# Reviewing a nanobody interface with a HAD family hydrolase

The target was a HAD family hydrolase from Pseudonocardiaceae, possibly one domain of a larger protein. Its binding site spanned several helices and loops, with aromatic, aliphatic and charged side chains.

Target sequence: MNSAVLLDVGGVLLMPNPAIMSRAIVGIFGRPAAVEFDRAHYLAVAATDAIGYFDRDVYRRTYARSLGVPAEYENDVVANMTRVFTGFDWTRVALGAVRGLRRLVATGVSVGIVSNSTGTVAGMLAGGGVCQVGDGPLCRVETIVDSGAVGVEKPDPEIFRIALDAMGVPATGTVYVGDTARIDVDGARRAGLRPLHFVPLNNCPDPAGDHEHVTSLDEVVELVVDG

Starting nanobody (VHH): DVQLVESGGGLVQPGGSLRLSCAASGDIFSIYMMGWYRQAPGKQRELVATITSGGTTHYADSVKGRFTISRDNAKNTVYLQMNSLRPEDTAVYYCNARILGGLGGSEHYWGQGTLVTVSS

Folding the sequences together gives this model.
């Protein structure tokens, strides 16, 4: 019996703001649509996940290639990204995130959020119109656990335990949805949760791996309803 | 780059107390979380306590009620007050600082370690 779902924020509900990334290509390459930046992000995530840890150079180089930046300008674009983007600006709402989250909450399962962030993720979600804890105009979630607010981070199983305790639900029967194998899938497994690897491009670098994949929050809804 | 210097380790009898210090320098404004880890011989390094830049603390179950992590922002120094020490607390204690990297991963910086021995 699935009693709860925990969701990651980055790559699942919020995306990097393409306006910042577009500055890295000004004067070198055209102006891709926002969805092309989303695609580049997911391709770059898979590349860093494949090597087992986050590598800023691998991420940025893969991102540039995925946008179609010609090889001769790749180093210039990566250097620009290094100068203008010292961290992620997670202010773009992921396509389908609000609708998918509403559908998920409508199933009656408890929904919570677990994020490695600097203590600001609840504000970012509310500001983006995605969700809040408690009564309000947005989709209601039971808890938002931010590593910068609680002092533990993924993949430490304790961050998941904090969320489970806040929701009053057991680890058994709780699903965790996150977009990296090494941090999200491994962390959830160590905490006794059922990990669902969120890969909208169906591009997990280890498709023969020992974990389940979903490409959308709609698929998460289906899994929770079926069982 | 962050540099961390620990001090305060030593030999203490069971039931005694020690206070560890960790002075941070370098890129200290990027640090989102500091903490203490320990490593006993033949064991993996384990988390002891953390403190966020906002002052929220977290403790391993094995040290709750006995250890207190605190921070002096004016000195860029984090402390670990260790009371009611037990032989099981014997380990090298490492100061840790974390800068949130990307995609939920952290970059970890470590001090040199300071030895705490709890023995009669």
């Amino acid at each position: 019996m699935n009693s709860a779902v925990l969701l990651d924020v980055g790559g699942v509900l919020l995306m990097p703001n393409p306006a910042i990334m577009s500055r890295a290509i000004v004067g070198i390459f055209g102006r891709p649509a926002a969805v092309e930046f989303d695609r580049a992000h997911y391709l770059a995530v898979a590349a860093t996940d494949a090597i087992g840890y986050f590598d800023r150079d691998v991420y940025r180089r893969t991102y540039a290639r995925s946008l179609g930046v010609p090889a001769e300008y790749e180093n210039d674009v990566v250097a620009n990204m290094t100068r203008v983007f010292t961290g992620f600006d997670w202010t773009r709402v992921a396509l389908g995130a609000v609708r998918g989250l509403r559908r998920l909450v409508a199933t009656g399962v408890s929904v919570g959020i677990v994020s490695n962030s600097t203590g600001t993720v609840a504000g970012m979600l509310a500001g983006g119109g995605v969700c809040q804890v408690g009564d309000g105009p947005l989709c209601r979630v039971e808890t938002i656990v931010d590593s910068g607010a609680v002092g533990v981070e993924k993949p430490d199983p304790e961050i998941f335990r904090i969320a489970l305790d806040a929701m009053g639900v057991p680890a058994t029967g709780t699903v965790y949805v996150g977009d990296t194998a090494r941090i999200d899938v491994d962390g959830a497994r160590r905490a006794g949760l059922r990990p669902l690897h969120f890969v909208p491009l169906n591009n997990c670098p280890d498709p023969a791996g020992d974990h389940e994949h979903v490409t959308s929050l709609d698929e998460v809804v289906e899994l929770v309803v079926d069982g | 780059d962050v540099q961390l210097v620990e001090s305060g380790g030593g030999l203490v009898q069971p039931g005694g107390s020690l206070r560890l210090s960790c002075a941070a320098s370098g890129d200290i404004f990027s640090i989102y979380m500091m903490g203490w880890y320990r490593q006993a011989p033949g064991k993996q390094r384990e988390l002891v306590a953390t403190i966020t830049s906002g002052g929220t603390t977290h403790y391993a179950d094995s040290v709750k009620g006995r250890f207190t992590i605190s921070r002096d922002n004016a000195k860029n120094t984090v402390y670990l007050q260790m009371n009611s020490l037990r032989p099981e607390d014997t380990a090298v204690y490492y100061c840790n600082a974390r800068i949130l990297g990307g995609l939920g991963g952290s970059e970890h910086y470590w001090g040199q370690g300071t030895l705490v021995t709890v023995s009669s």

All structures and effects on binding described here came from computation, not experiment. Residues are numbered sequentially along each chain, not by an antibody scheme. Every substitution was in the nanobody, and each design was built on and compared with the baseline, the best design up to that point.

## CDR3 and the neighbouring loops

Design 1 combined Thr52Ser + Arg98Tyr + Leu103Tyr. In CDR2, Thr52 had rested on target Gly148. In CDR3, Arg98 had formed a salt bridge with target Glu153, and Leu103 had lain against target Val45, Phe54, Tyr59 and Trp90. The design was expected to be a much weaker binder. No reliable pose emerged, so the lost charge pair was only one possible cause.

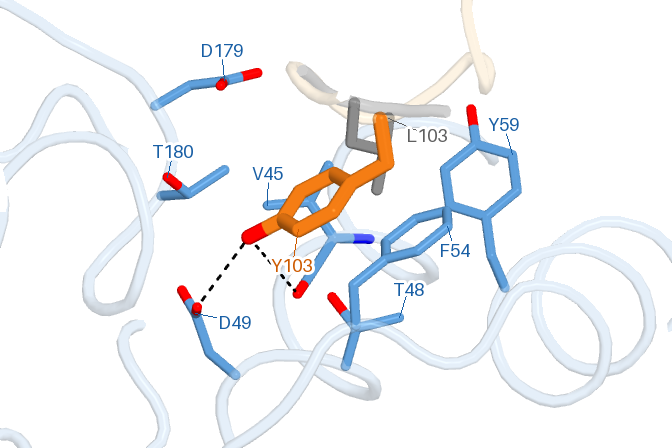
Leu103Tyr near target Val45, Phe54 and Tyr59, with the old side chain gray, the new one orange and target residues blue. These views use one predicted model apiece and draw its polar contacts as dashes; the text counts only contacts that most of the models share.

Design 2 carried Leu100Thr + Ser106Asn + Glu107Asp. Leu100 had touched target Asn116 and Ser117, Ser106 had hydrogen-bonded to target Glu153, and Glu107 had paired with target Arg56. It underperformed badly in silico and could not be placed with confidence. Aspartate keeps the charge but has less reach, which may have contributed.

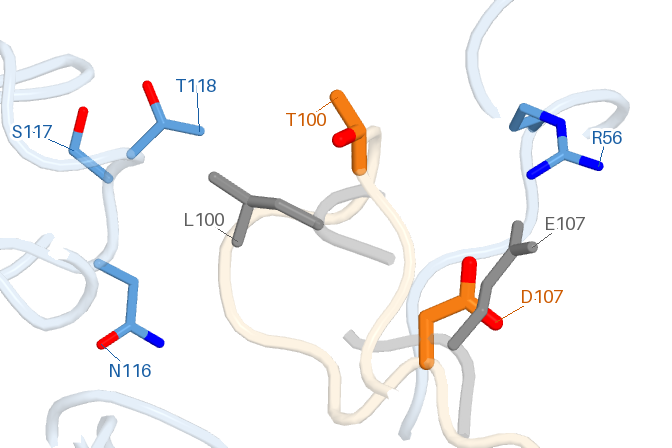
Leu100Thr and Glu107Asp, overlaid on the earlier pose, beside target Arg56, Asn116, Ser117 and Thr118.

Design 3 introduced Gly101Phe at a CDR3 position that had only grazed target Phe54. This was predicted to boost binding, and it became the baseline. The new ring packed against target Phe54, Arg56, Tyr59, Phe85 and Gly87, probably burying an aromatic surface that glycine could not cover. The loop's other contacts also shifted. Leu100 reached target Thr118, while Leu103 left target Val45, Phe54 and Tyr59 for a pocket lined by target Val9, Gly10, Leu14, Trp90 and Met124.

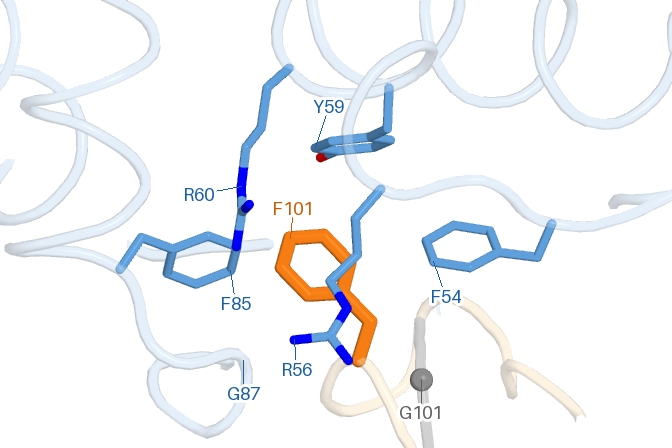
Gly101Phe among target Phe54, Arg56, Tyr59, Arg60, Phe85 and Gly87.

## The tip of CDR3

Design 4 made Leu103Val + Gly104Asp + Ser106Gly. Leu103 had occupied that pocket, Gly104 had brushed target Phe54 and Trp90, and Ser106 had bonded to target Glu153. The combination was expected to hurt severely. Val103 kept only a faint contact with target Trp90, Asp104 sat near the like charges of target Asp8 and Asp179, and Gly106 lost the hydrogen bond. Any of these could have been costly.

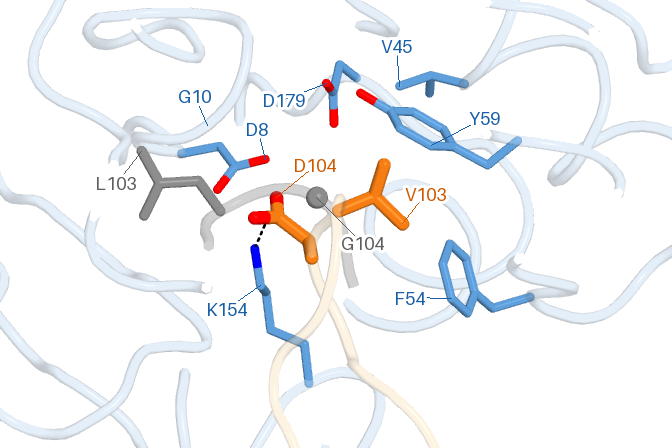
Leu103Val and Gly104Asp near target Asp8, Gly10, Phe54 and Asp179, with the old binder overlaid on the new pose.

In design 5, Tyr32Gly + Leu103Glu + Gly104Ile changed the same pocket leucine and adjacent glycine, along with a CDR1 residue. Tyr32 had packed on target Thr118, Ser147 and Gly148 and hydrogen-bonded to target Ser147 and Glu153. Predicted binding diminished sharply. Gly32 made no lasting contact. Glu103 bonded to target Ser115 and Ser117 but brought a charge into largely nonpolar surroundings. Those changes may have outweighed the packing of Ile104 against target His41, Phe54, Tyr59 and Trp90.

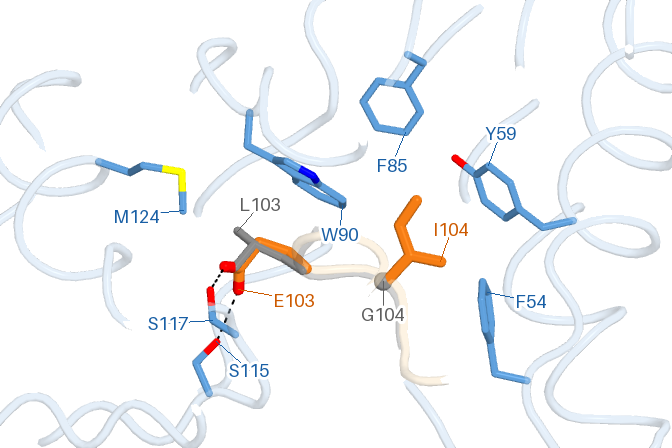
Leu103Glu and Gly104Ile with target Phe54, Tyr59, Trp90, Ser115, Ser117 and Met124.

## Around target Glu153 and Asn116

Design 6 contained only Ser106Ile, replacing the hydroxyl that had bonded to target Glu153. It fell far below the baseline in silico. Isoleucine touched target Asn116 and Glu153 but could not donate a side-chain hydrogen bond. Binder Tyr32 also lost its hold on target Ser147, and binder Met33 lost target Val152. The position appeared to need a small polar group.

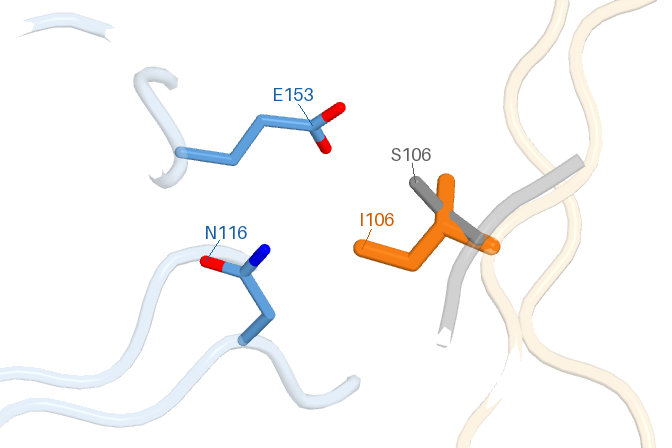
Ser106Ile beside target Asn116 and Glu153.

Design 7 joined Thr50His + Thr56Tyr + Ser106Lys. In CDR2, Thr50 had bonded to the backbone of target Gly151 and Thr56 had touched target Val150, while Ser106 had engaged target Glu153. Much weaker binding was expected, and no dependable pose was found. All three replacements were larger, so crowding was plausible, even though lysine offered a charge complementary to glutamate.

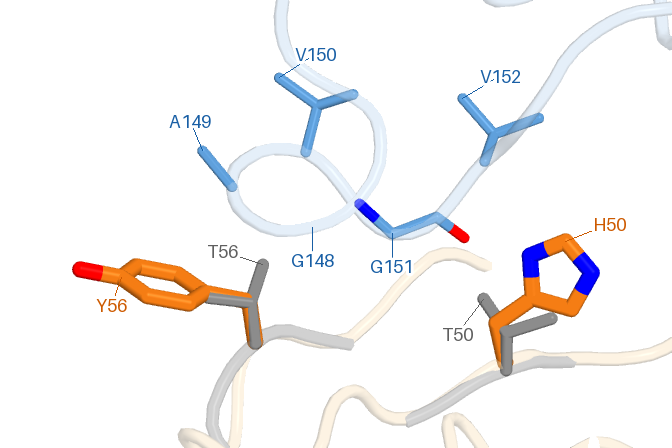
Thr56Tyr and Thr50His, overlaid on the earlier pose, along target Gly148 to Val152.

Design 8 tested Leu100Gln, where leucine had covered target Asn116, Ser117 and Thr118. The substitution was expected to hurt. Glutamine kept those contacts and added a hydrogen bond to the backbone of target Asn116, but packing loosened at binder Tyr32, Met33 and Phe101. The new bond may not have repaid the cost of taking an amide out of water.

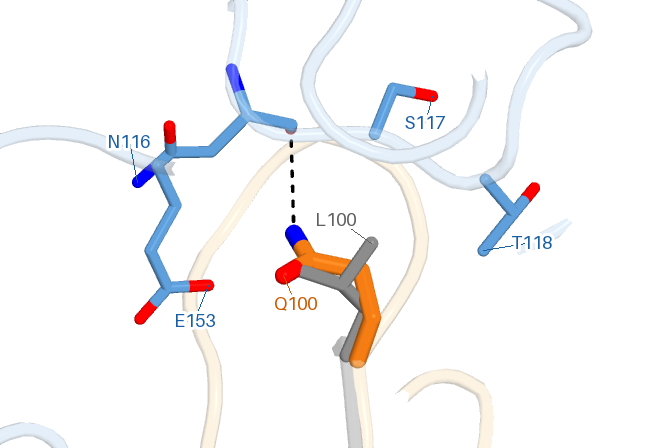
Leu100Gln with target Asn116, Ser117, Thr118 and Glu153.

Arg98Gln, in design 9, replaced the arginine that had formed a salt bridge with target Glu153. This design underperformed in silico. The shorter, neutral glutamine hardly reached that glutamate, suggesting that the charge pair mattered.

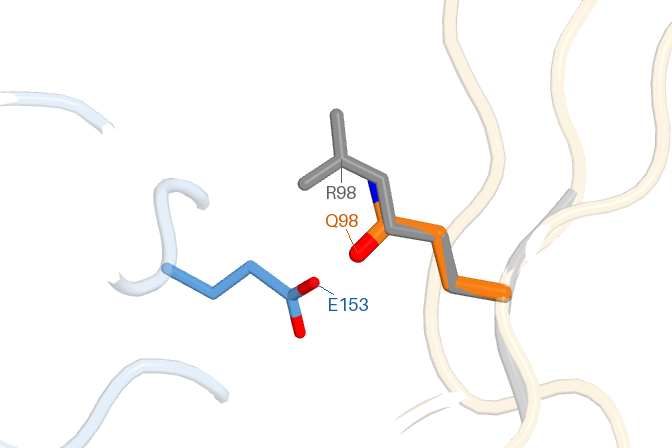
Arg98Gln next to target Glu153.

## The aromatic patch and adjoining pocket

Design 10 carried Ile99Glu + Gly102Leu + Tyr109Lys, all in CDR3. Ile99 had skimmed target Arg56, Gly102 had made a backbone-to-backbone hydrogen bond with target Gly87, and Tyr109 had made no persistent contact. The set was predicted to diminish binding greatly. Glu99 gained a salt bridge with target Arg56, Leu102 packed on target Phe54, Tyr59 and Trp90, and Lys109 stayed clear. However, the backbone bond disappeared and binder Tyr32 lost target Thr118 and Ser147. The new contacts may have come at the expense of the overall fit.

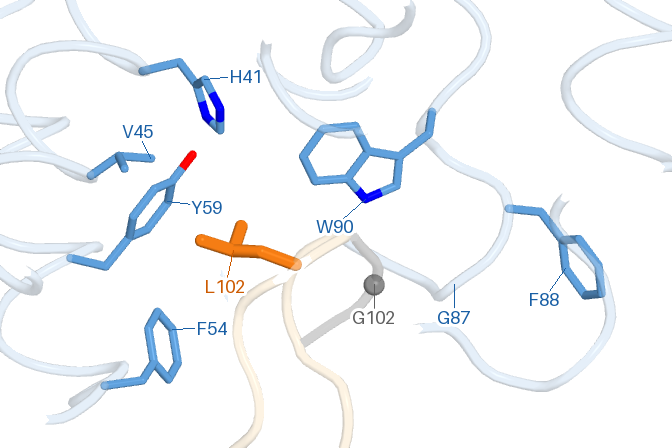
Gly102Leu near target Phe54, Tyr59, Gly87 and Trp90.

Design 11 made Leu103Met alone, in the pocket formed by target Val9, Gly10, Leu14, Trp90 and Met124. It was expected to be a weaker binder. Methionine touched the same residues, so the contacts did not explain the drop. Its greater flexibility or unbranched shape may have suited the pocket less well.

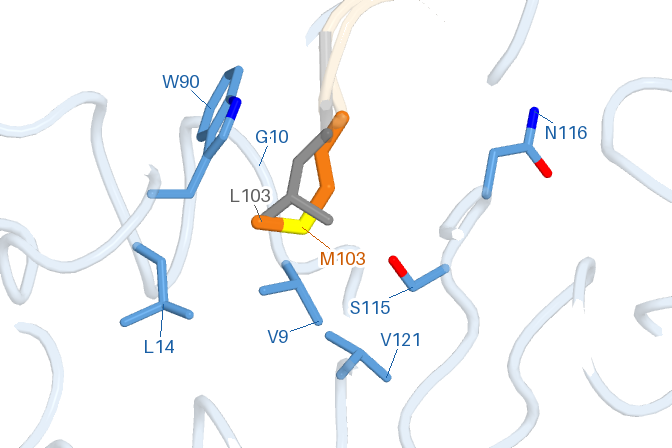
Leu103Met among target Val9, Gly10, Leu14, Trp90 and Val121.

Design 12 used Tyr32Met + Leu103Met + Glu107Trp. Tyr32 had bonded to target Ser147 and Glu153, and Leu103 had filled the pocket. Glu107, although near target Asp55, had packed on target Phe54 and held target Arg56 through a salt bridge and a bond to its backbone. The design underperformed by a wide margin in silico, with no trustworthy pose. Losing the polar groups at 32 and 107 probably compounded the cost of Met103.

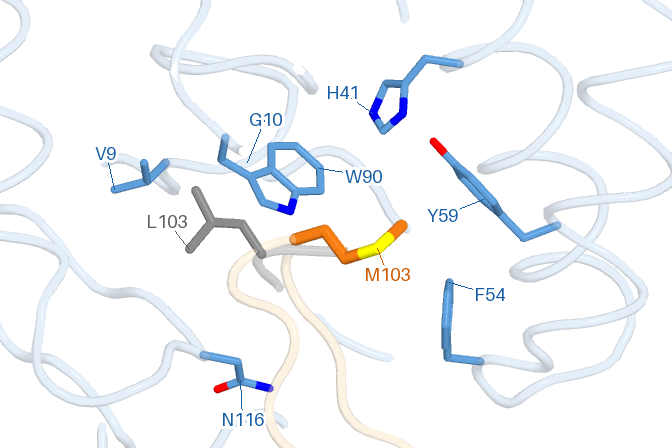
Leu103Met with target Val9, Gly10, Phe54, Tyr59 and Trp90.

In design 13, Tyr32Ile + Gly102Gln + Gly105Lys replaced the CDR1 tyrosine, the glycine bonded to target Gly87 and a glycine that had lightly touched target Phe54. These were expected to hurt considerably. Gln102 packed on target Phe54, Tyr59, Phe85 and Trp90, and Lys105 paired with target Asp179. Yet Ile32 retained only target Thr118, and the bond to target Gly87 was gone. As in design 10, new contacts apparently failed to compensate for lost ones.

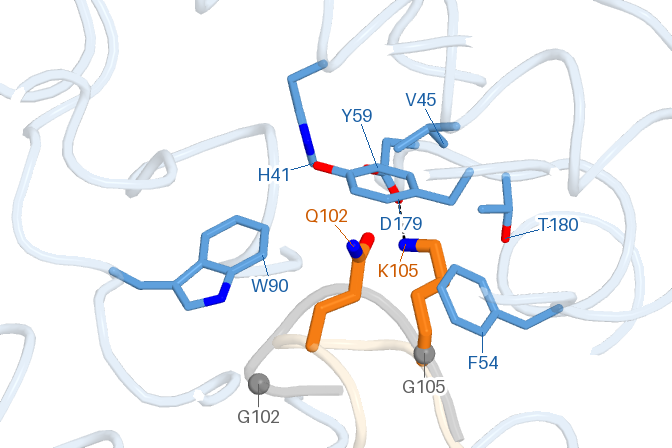
Gly102Gln and Gly105Lys near target Phe54, Tyr59, Trp90, Asp179 and Thr180.

Design 14 brought together Tyr32Arg + Phe101Ile + Leu103Ile. The old residues had contacted target Ser147 and Glu153, the aromatic patch around target Phe54, and the pocket, respectively. A far weaker binder was predicted, and its pose remained uncertain. Isoleucine is hydrophobic, but it may have reproduced neither the flat ring nor leucine's shape.

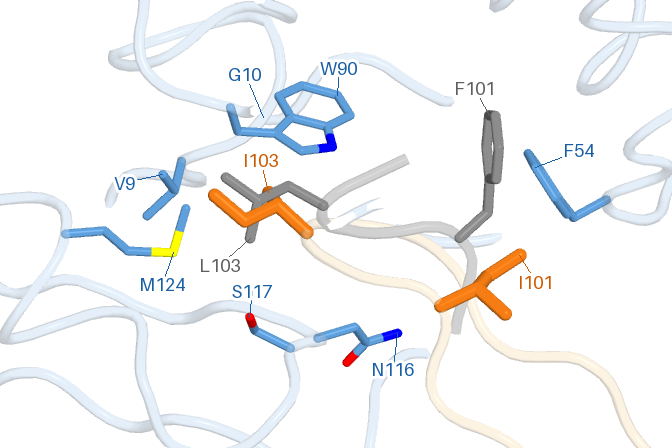
Leu103Ile and Phe101Ile with target Val9, Phe54, Trp90 and Met124.

Design 15, Phe101Ile + Leu103Pro + Ser106Val, altered the residues on the aromatic patch, in the pocket and against target Glu153. Predicted binding again diminished steeply, without a credible pose. Proline could have distorted the loop, and valine lacked serine's hydroxyl, but the effects could not be separated.

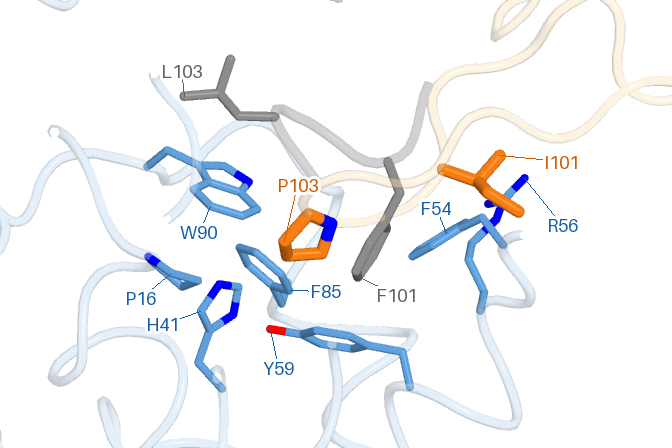
Leu103Pro and Phe101Ile, overlaid on the earlier pose, near target Phe54, Tyr59, Phe85 and Trp90.

## CDR2 and the other loops

Design 16 combined Thr50Ile + Thr56Val + Phe101Tyr. The threonines had engaged target Gly151 and Val150, and Phe101 had covered the aromatic patch. It performed much worse in silico and gave no reliable pose. Ile50 could not make threonine's side-chain hydrogen bond, which was one possible cause. The effect of tyrosine at 101 alone remained unknown.

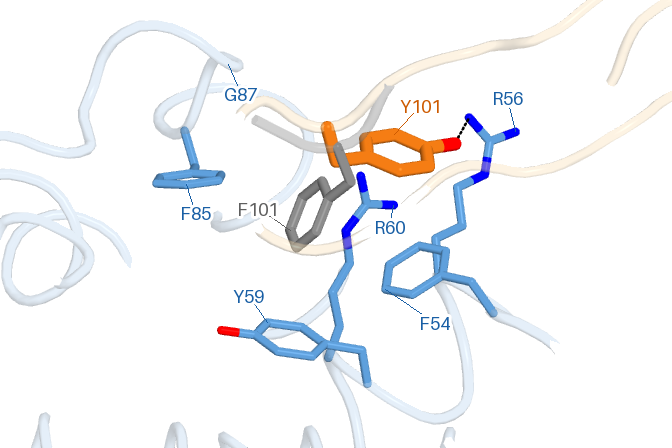
Phe101Tyr among target Phe54, Arg56, Tyr59, Arg60, Phe85 and Gly87.

Design 17 made Phe29Asp + His58Tyr + Gly104Ala. Phe29 in CDR1 had no stable target contact, His58 in CDR2 had lain against target Gly151, Val152 and Glu158, and Gly104 had brushed target Phe54 and Trp90. The combination outperformed the baseline in silico and was kept. Asp29 stayed off the target, Tyr58 kept histidine's partners, and Ala104 packed against target Phe54, Tyr59 and Trp90. Binder Phe101 also reached target Arg60. The added methyl or larger ring may have tightened the fit, but no substitution could be credited alone.

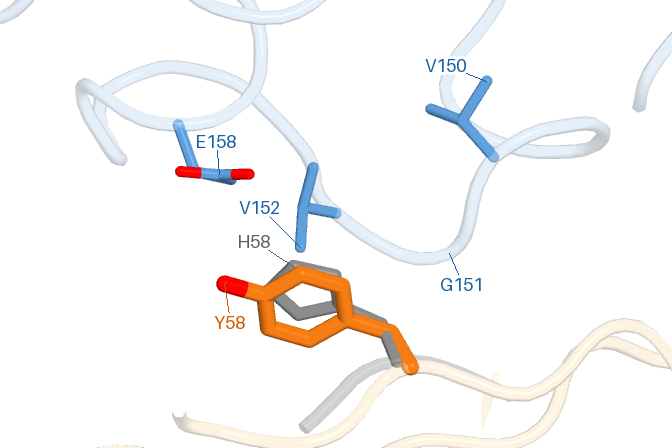
His58Tyr beside target Val150, Gly151, Val152 and Glu158.

## What the predictions favored

Design 17 was the best overall, carrying Phe29Asp + His58Tyr + Gly101Phe + Gly104Ala. It was expected to be a much stronger binder than the starting nanobody, and its interface was modelled with confidence.

Final sequence: DVQLVESGGGLVQPGGSLRLSCAASGDIDSIYMMGWYRQAPGKQRELVATITSGGTTYYADSVKGRFTISRDNAKNTVYLQMNSLRPEDTAVYYCNARILFGLAGSEHYWGQGTLVTVSS

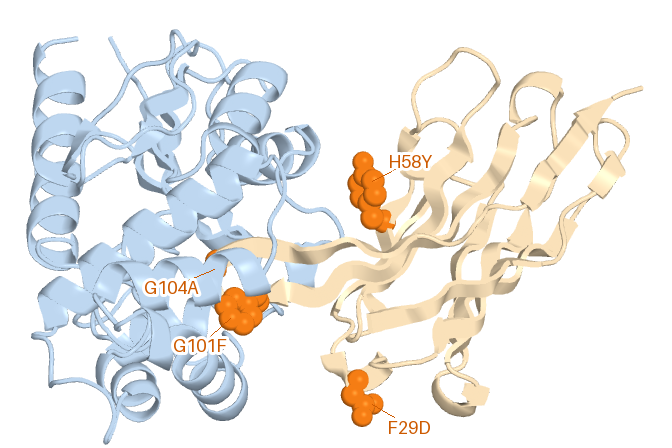
The final complex, with the target pale blue, the binder pale orange and side chains that differ from the start shown as orange spheres.

The predictions favored a CDR3 with closely fitted hydrophobic side chains: phenylalanine at 101 against target Phe54, Tyr59 and Phe85, leucine at 103 in the pocket by target Trp90, and leucine at 100 over target Asn116 to Thr118. Alanine at 104 and tyrosine at 58 suited the best design, though their separate value was untested.

Polar contacts centred on target Glu153, which engaged binder Tyr32, Arg98, Ser106 and His108. Single substitutions supported a positive charge at 98 and a small hydrogen-bond donor at 106. The best design also retained binder Glu107 against target Arg56, and binder Met33, Thr50, Thr52 and Thr56 along target Gly148 to Val152.

The predictions argued against replacing Leu103, even conservatively, or making position 106 nonpolar. With less certainty, because these came in combinations, they disfavored removing Tyr32, enlarging Gly102 or placing an acid at 104. Extra hydrogen bonds and salt bridges did not improve predicted binding when established contacts were lost alongside them.